# Mutating a nanobody against a Sphingobacterium RNA-binding protein

The target was an RNA-binding protein from Sphingobacterium.

Target sequence: MEVDVIEAFWNKFQDQNSEHTQVEIPPSYYFCDNQKDADECAELVQKGIKQATTHSLSGLQINEEKLPAIGDLAIVTGWDGTPKAIIKTIKVEIVQFKDITPEYAFIEGEGDKSLGYWQEVHWAYYTRELSELNLKPTIDMELVCEYFETIWPKI

Starting nanobody, numbered sequentially along the chain: EVQVVESGGGLVQPGGSLRLSCAASGFSSSIRILGIGWYRQAPGNQHERVAIILRNGATQYPDSVKGRFTISRDNAKNTGYLQMNSLKSEDTAVYYCATTLLDDDLTSEKYWGQGTQVTVSS

Folding the sequences together gives this model.
Amino acid sequence: MEVDVIEAFWNKFQDQNSEHTQVEIPPSYYFCDNQKDADECAELVQKGIKQATTHSLSGLQINEEKLPAIGDLAIVTGWDGTPKAIIKTIKVEIVQFKDITPEYAFIEGEGDKSLGYWQEVHWAYYTRELSELNLKPTIDMELVCEYFETIWPKI
Amino acid sequence: EVQVVESGGGLVQPGGSLRLSCAASGFSSSIRILGIGWYRQAPGNQHERVAIILRNGATQYPDSVKGRFTISRDNAKNTGYLQMNSLKSEDTAVYYCATTLLDDDLTSEKYWGQGTQVTVSS
């Protein structure tokens, strides 16, 4: 039997959270651009350790994606599309790469949660993202910091 | 009321050039233009983006126009430009400008102009 695992996951959430019974199923997606990182990020979200994600403003615009908005819901999946958690956006900021703080890196919660790790992995990611435009990341580039909380499963 | 107005279209011979303008107005000084894009639609086709320029000056073009079209912007005038060189008959289309605005609450919206006709024929 083939079952829409995303819909089943959302329905289970709605059954346990009556205030969301009228909410349409939100977008689902995985983080990052490879299986290992996507699955690790999903686990960190499930544990409430990863509480933010950071988009390049250029990437959102080029891909014609909306900026995240406070109150947005999303279903975080693993690389294979298996749903892992539901998150709710609680804050959005636009800052330059150079202005990312150690406190923010800790909130994003990846790796050892240090600013150094954050800068290394995000610089590499944005380098790959911008490569089709023959552009390189810069320390002045604008980033969209999306803060979220894991609302389900409960931690 | 946000307005986006294109101008500069017309009839041109193959190999010729045109410069399109896209002027955005009707918003407060606190609202920022994140990007300006040019799209085209020929009869029977879907919209195709032919250029985009971001606030930081980054640009993108599809292979079909790369090297022939150049997008630029004048932030003081809230105006974008599309320089179209070496025009071909397949460039014949209605060209639309879209501007993406960002308000103080970080809400973004895309606004479209009415379109300007570009016809390339001998």

All structures and binding effects were predicted by computer, and none was measured experimentally.

1. The first mutant was Q60→H + L106→S. In the starting baseline, CDR2 residue Q60 lay against target L133, and CDR3 residue L106 against target strand residues V92, E93 and I94. The mutant's predicted grip was looser than before. H60 touched target I62 and L133, while S106 hydrogen-bonded to the backbone of target V92 but lost E93 and I94. Reduced strand coverage may have mattered, although neither mutation was isolated.

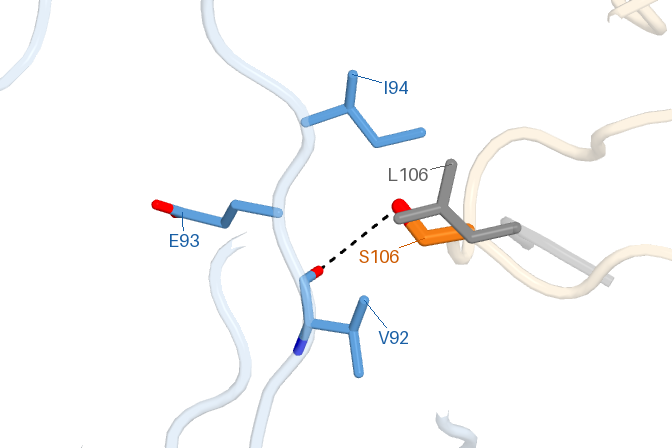
L106→S beside target V92, E93 and I94, with the old side chain gray, the new one orange and target residues blue. Each close-up shows one of several predicted models, with close polar atoms joined by dashes; some don't hold up in repeat predictions, and the text doesn't count them.

2. I52→Q + L54→M altered CDR2, where I52 grazed target Q61 and L54 rested on target helix residues S58, Q61 and I62. Compared with the baseline, the pair was predicted to reduce affinity sharply. No reliable bound arrangement emerged, so contacts could not explain the loss.

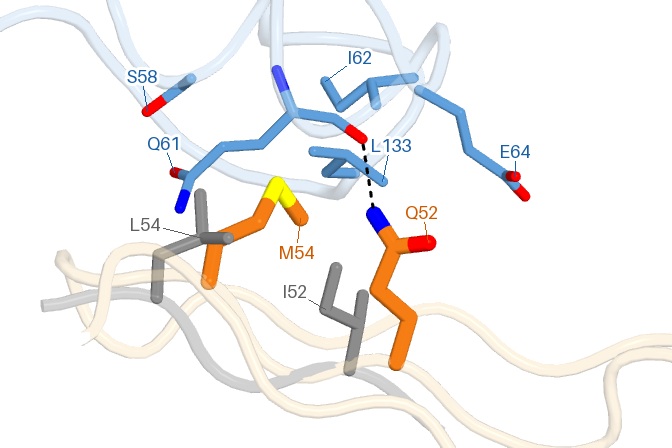
I52→Q + L54→M with target S58, Q61, I62, E64 and L133.

3. G35→S added a side chain in CDR1, where glycine had only brushed target Q61. The consequence for predicted binding was a large improvement, and the mutant became the baseline. S35 also just brushed Q61; binder Q60 gained contact with target I62, and binder L34 lost its backbone hydrogen bond to Q61. These shifts did not readily explain the gain, though serine may have restrained a flexible backbone.

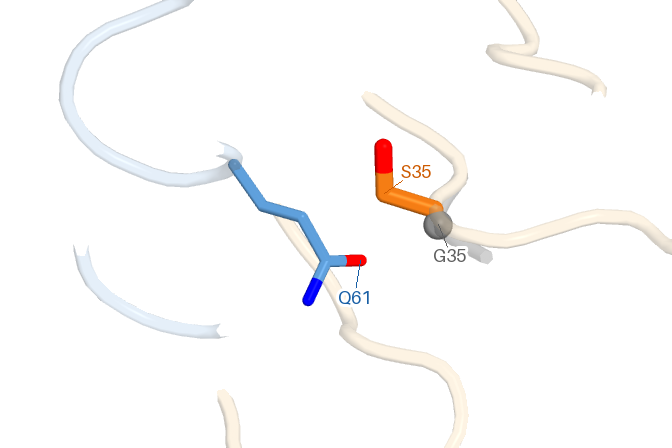
G35→S beside target Q61.

4. L34→F enlarged a CDR1 leucine that sat against target L57 and Q61. The bottom line was much poorer predicted binding. The complex could not be modelled with confidence; possibly the rigid ring was too bulky to fit against the helix.

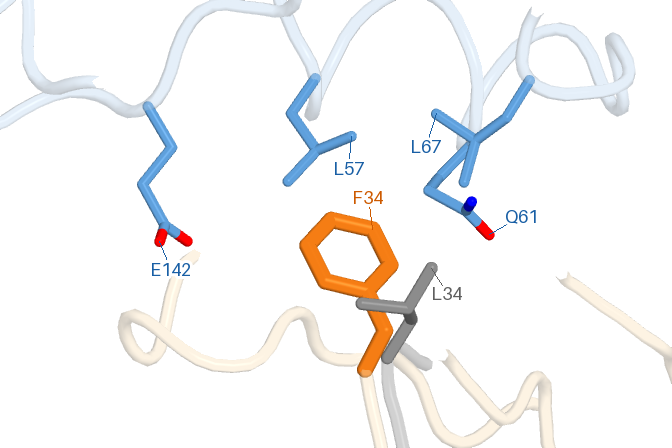
L34→F with target L57, Q61, L67 and E142.

5. K110→N replaced a CDR3 lysine that formed a salt bridge with target E64. Carrying it, the nanobody was expected to bind more weakly than the baseline. N110 had no lasting target contact, suggesting that the short, neutral amide lacked the reach and charge to engage this acidic loop residue.

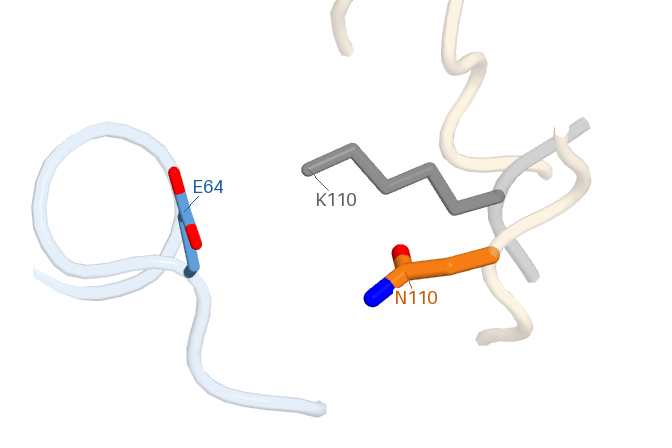
K110→N with target E64.

6. E109→Y replaced the CDR3 glutamate that formed a salt bridge with target K66. The mutant's modelled grip was far looser than before. Y109 found no consistent partner on the target, so the loss of charge pairing was the likely cause.

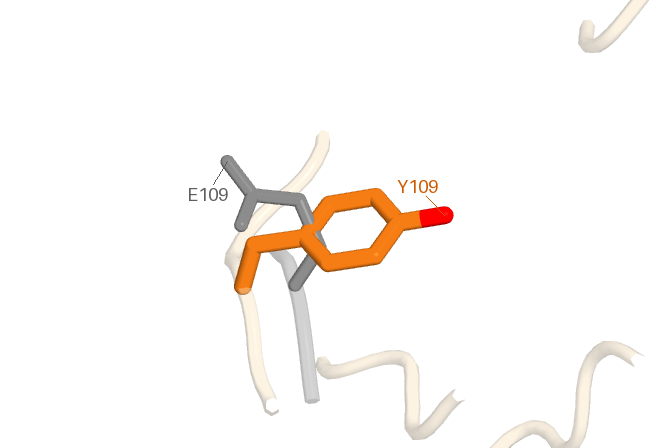
E109→Y, with the old binder superimposed on the new pose.

7. L34→S + L106→K exchanged two leucines, the first touching target L57 and Q61, the second target V92, E93 and I94. Relative to the baseline, the pair was predicted to reduce affinity greatly. The nanobody could not be placed reliably. Both polar replacements plausibly weakened hydrophobic packing, but their shares could not be separated.

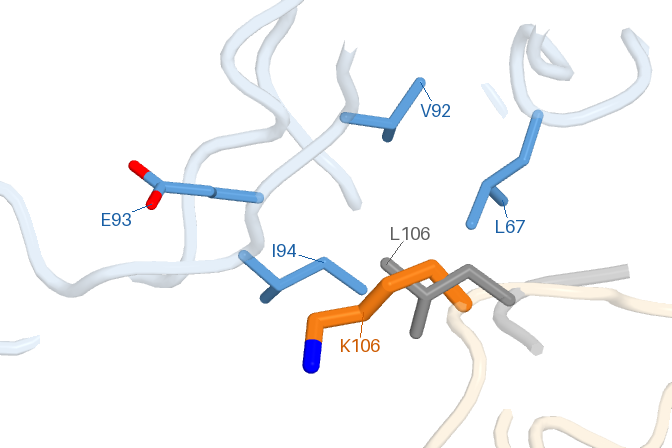
L106→K with target L67, V92, E93 and I94.

8. S108→A removed the hydroxyl from a CDR3 serine that hydrogen-bonded to the backbone of target L67. As a consequence, computed binding worsened greatly. A108 touched L67 without that bond. Binder S35 gained a hydrogen bond to target Q61, but binder Q60 lost target I62 and binder E109 lost its bridge to target K66. The hydroxyl probably helped align CDR3 with the target loop.

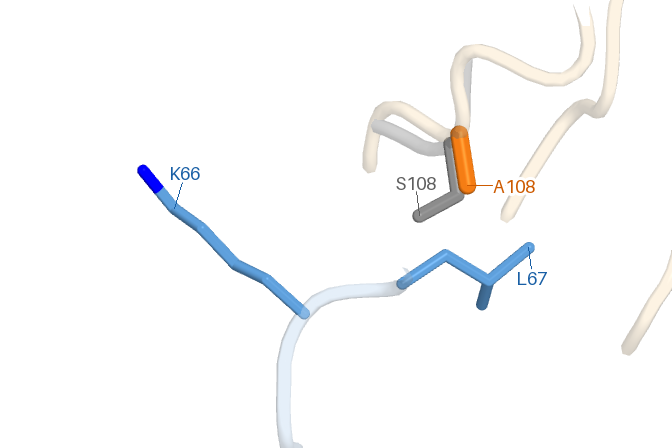
S108→A beside target K66 and L67.

9. L106→W put a large aromatic group where leucine had covered target V92, E93 and I94. The net result was poorer predicted binding. W106 kept those contacts and added a hydrogen bond to the V92 backbone, so the contacts did not explain the decline. Leucine's size may simply have suited the site better.

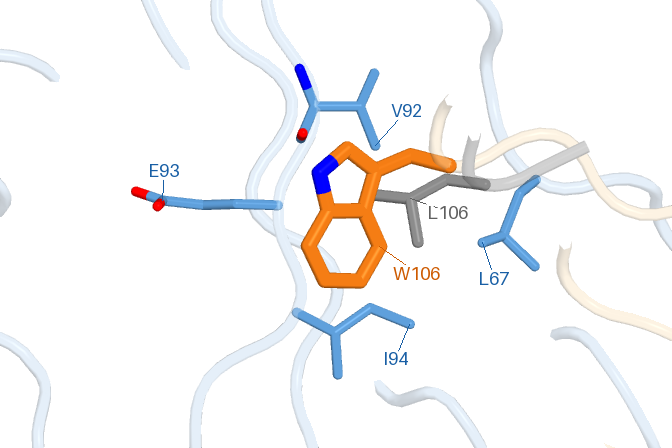
L106→W with target L67, V92, E93 and I94.

10. L106→D placed a short acid where the same leucine met the target strand. With it, the nanobody was expected to be a weaker binder than the baseline. D106 only skimmed target L67, V92, E93 and I94. Binder S108 and E109 lost their bonds to target L67 and K66, although binder S35 gained one to target Q61. A carboxylate was probably ill suited to a largely hydrophobic patch beside acidic E93.

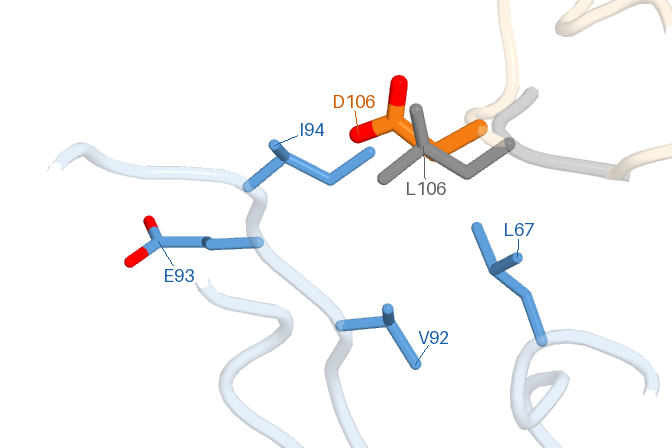
L106→D with target L67, V92, E93 and I94.

11. R55→Y replaced a CDR2 arginine that formed a salt bridge with target E142. The predicted grip was tighter than before, and this mutant became the baseline, retaining G35→S. Y55 lay against target L57 and E142 and hydrogen-bonded to the E142 backbone, while binder R32 took over the salt bridge. Target Q61 gained a hydrogen bond with binder S35 and lost contact with binder L54. Tyrosine apparently added packing without sacrificing the charge pair.

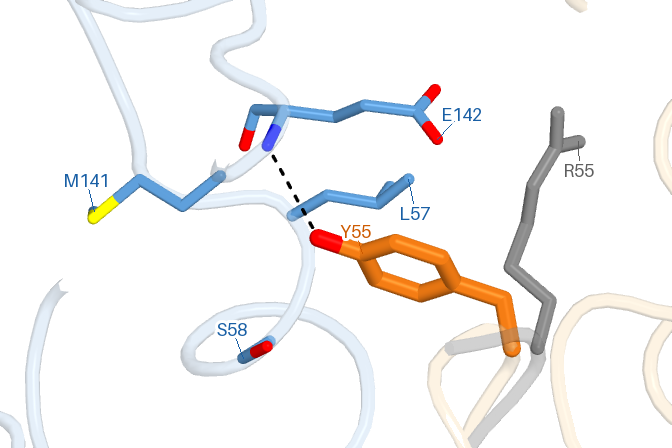
R55→Y with target L57, S58, M141 and E142.

12. T100→V exchanged a hydroxyl for a methyl on a CDR3 residue that scarcely reached target Q61. Compared with the baseline, it was predicted to preserve affinity, and it was not kept. V100 remained just as peripheral, while binder S35 settled against Q61. The similar shapes of threonine and valine probably explained the tolerance.

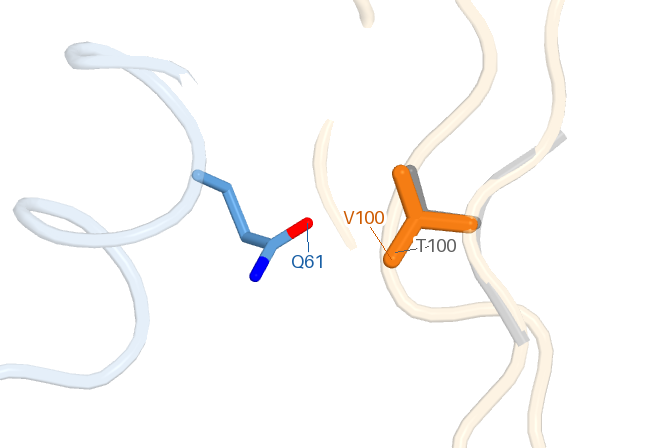
T100→V beside target Q61.

13. S30→T added a methyl to a CDR1 serine with no persistent target contact. Computed binding held, and the baseline stayed unchanged. T30 likewise had no regular partner, presumably lying outside the interface.

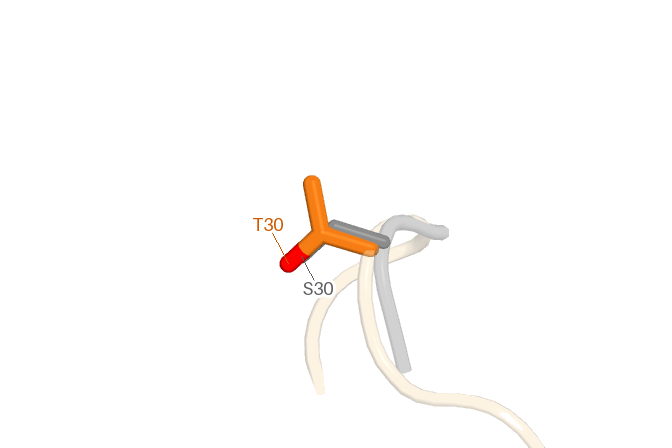
S30→T, with no target residue near enough to be drawn.

14. Q60→N shortened a CDR2 residue that touched target I62 and hydrogen-bonded to the backbone of target L133. On balance, predicted binding was essentially unaffected, and the mutation was not kept. N60 made only glancing contact with both, suggesting that glutamine's interactions had contributed little.

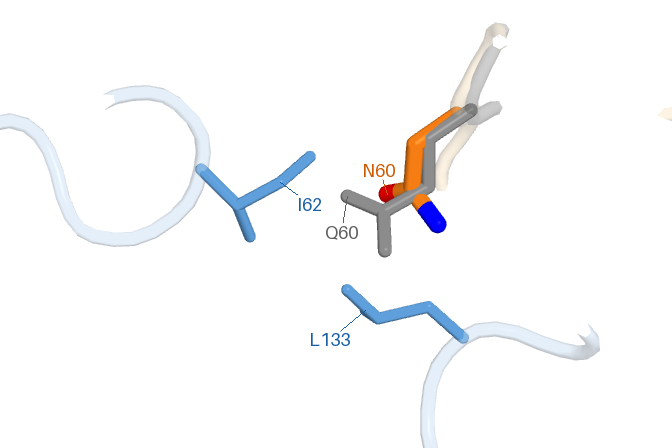
Q60→N with target I62 and L133.

15. I52→Y + Y55→W enlarged two CDR2 residues. I52 had lightly touched target Q61 and I62, while Y55 had engaged target L57 and E142. Carrying both mutations, the nanobody was expected to bind far more weakly than the baseline. Y52 pressed against Q61 and I62 and hydrogen-bonded to the Q61 backbone, and binder R49 gained packing with target E64, but W55 retained only L57. Lost contact with E142 or crowding at the helix could have outweighed the additions.

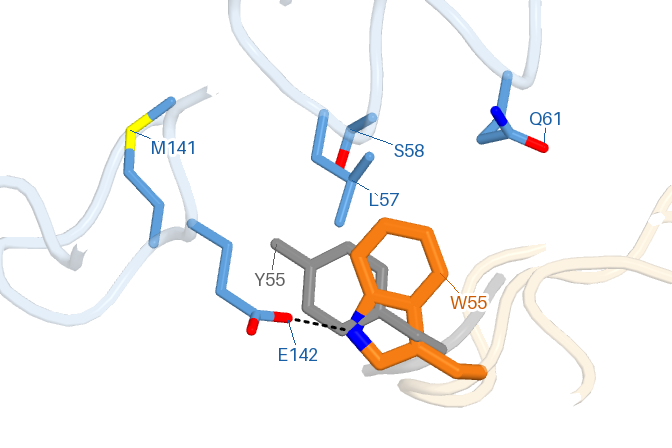
Y55→W with target L57, S58, Q61, M141 and E142.

16. R32→H + L106→W changed the CDR1 arginine paired with target E142 and the leucine lying on target V92, E93 and I94. The modelled grip was far looser than before, and no dependable complex emerged. Histidine, shorter and mostly neutral, may have failed to maintain the salt bridge, but L106→W alone had already been unfavorable on an earlier baseline.

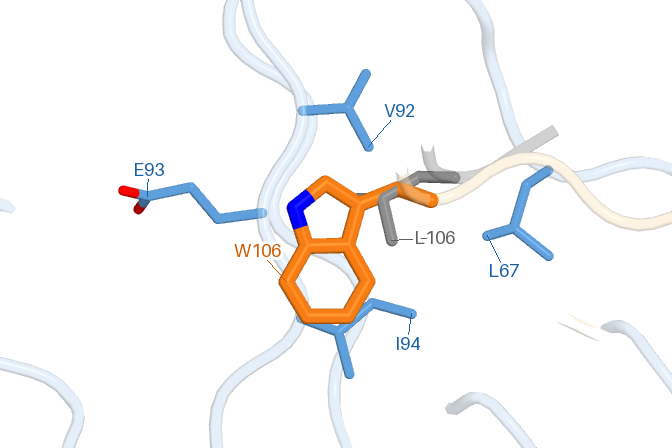
L106→W beside target L67, V92, E93 and I94.

17. Q60→A + K110→R changed the glutamine contacting target I62 and L133 and the lysine paired with target E64. Compared with the baseline, the pair was predicted to enhance affinity, and both mutations were kept. A60 rested on L133, while R110 retained the salt bridge and also lay against E64. Binder S35 and R49 gained packing with target Q61 and I62, respectively. Arginine's broad charged group and the room freed by alanine could each have helped; neither was tested alone.

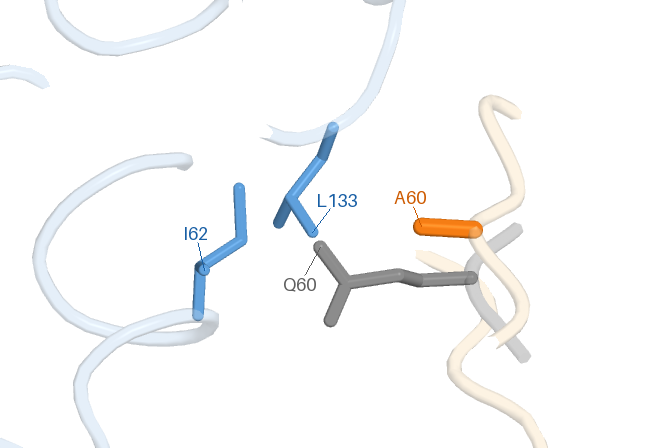
Q60→A with target I62 and L133.

The best design overall carried G35→S + R55→Y + Q60→A + K110→R. Its interface was modelled with confidence, and it was predicted to bind far better than the starting nanobody.

Final sequence: EVQVVESGGGLVQPGGSLRLSCAASGFSSSIRILSIGWYRQAPGNQHERVAIILYNGATAYPDSVKGRFTISRDNAKNTGYLQMNSLKSEDTAVYYCATTLLDDDLTSERYWGQGTQVTVSS

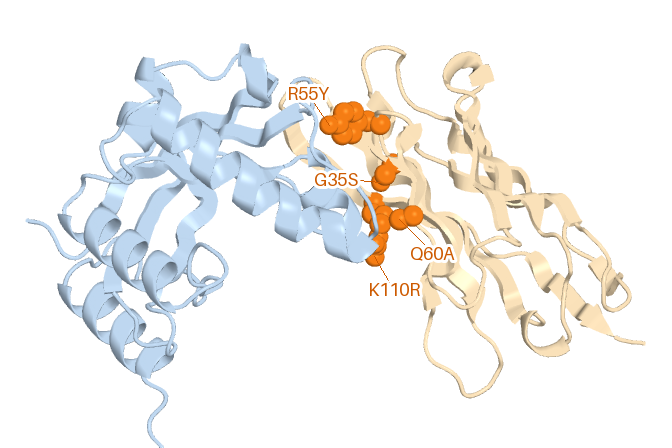
The final complex, with the target pale blue, the binder pale orange and side chains that differ from the start shown as orange spheres.

The predictions favored moderately sized hydrophobic side chains: binder L34 against target L57 and Q61, and binder L106 against target V92, E93 and I94. Binder L54 also lay on the helix, though it was never varied alone. Serine was preferred to glycine at binder position 35, and tyrosine to arginine at 55, with binder R32 supplying the charge for target E142. Along the target loop, the favored pairings were the binder's S108 hydroxyl with the L67 backbone, its acidic E109 with K66, and a long positive side chain at 110 with E64, which binder framework residues Y39 and R49 also engaged.

Binder positions 30, 60 and 100 tolerated conservative changes. The predictions argued against removing the loop's polar partners, placing aromatic bulk at 34 or 106, putting an acid at 106, or enlarging 52 and 55 together.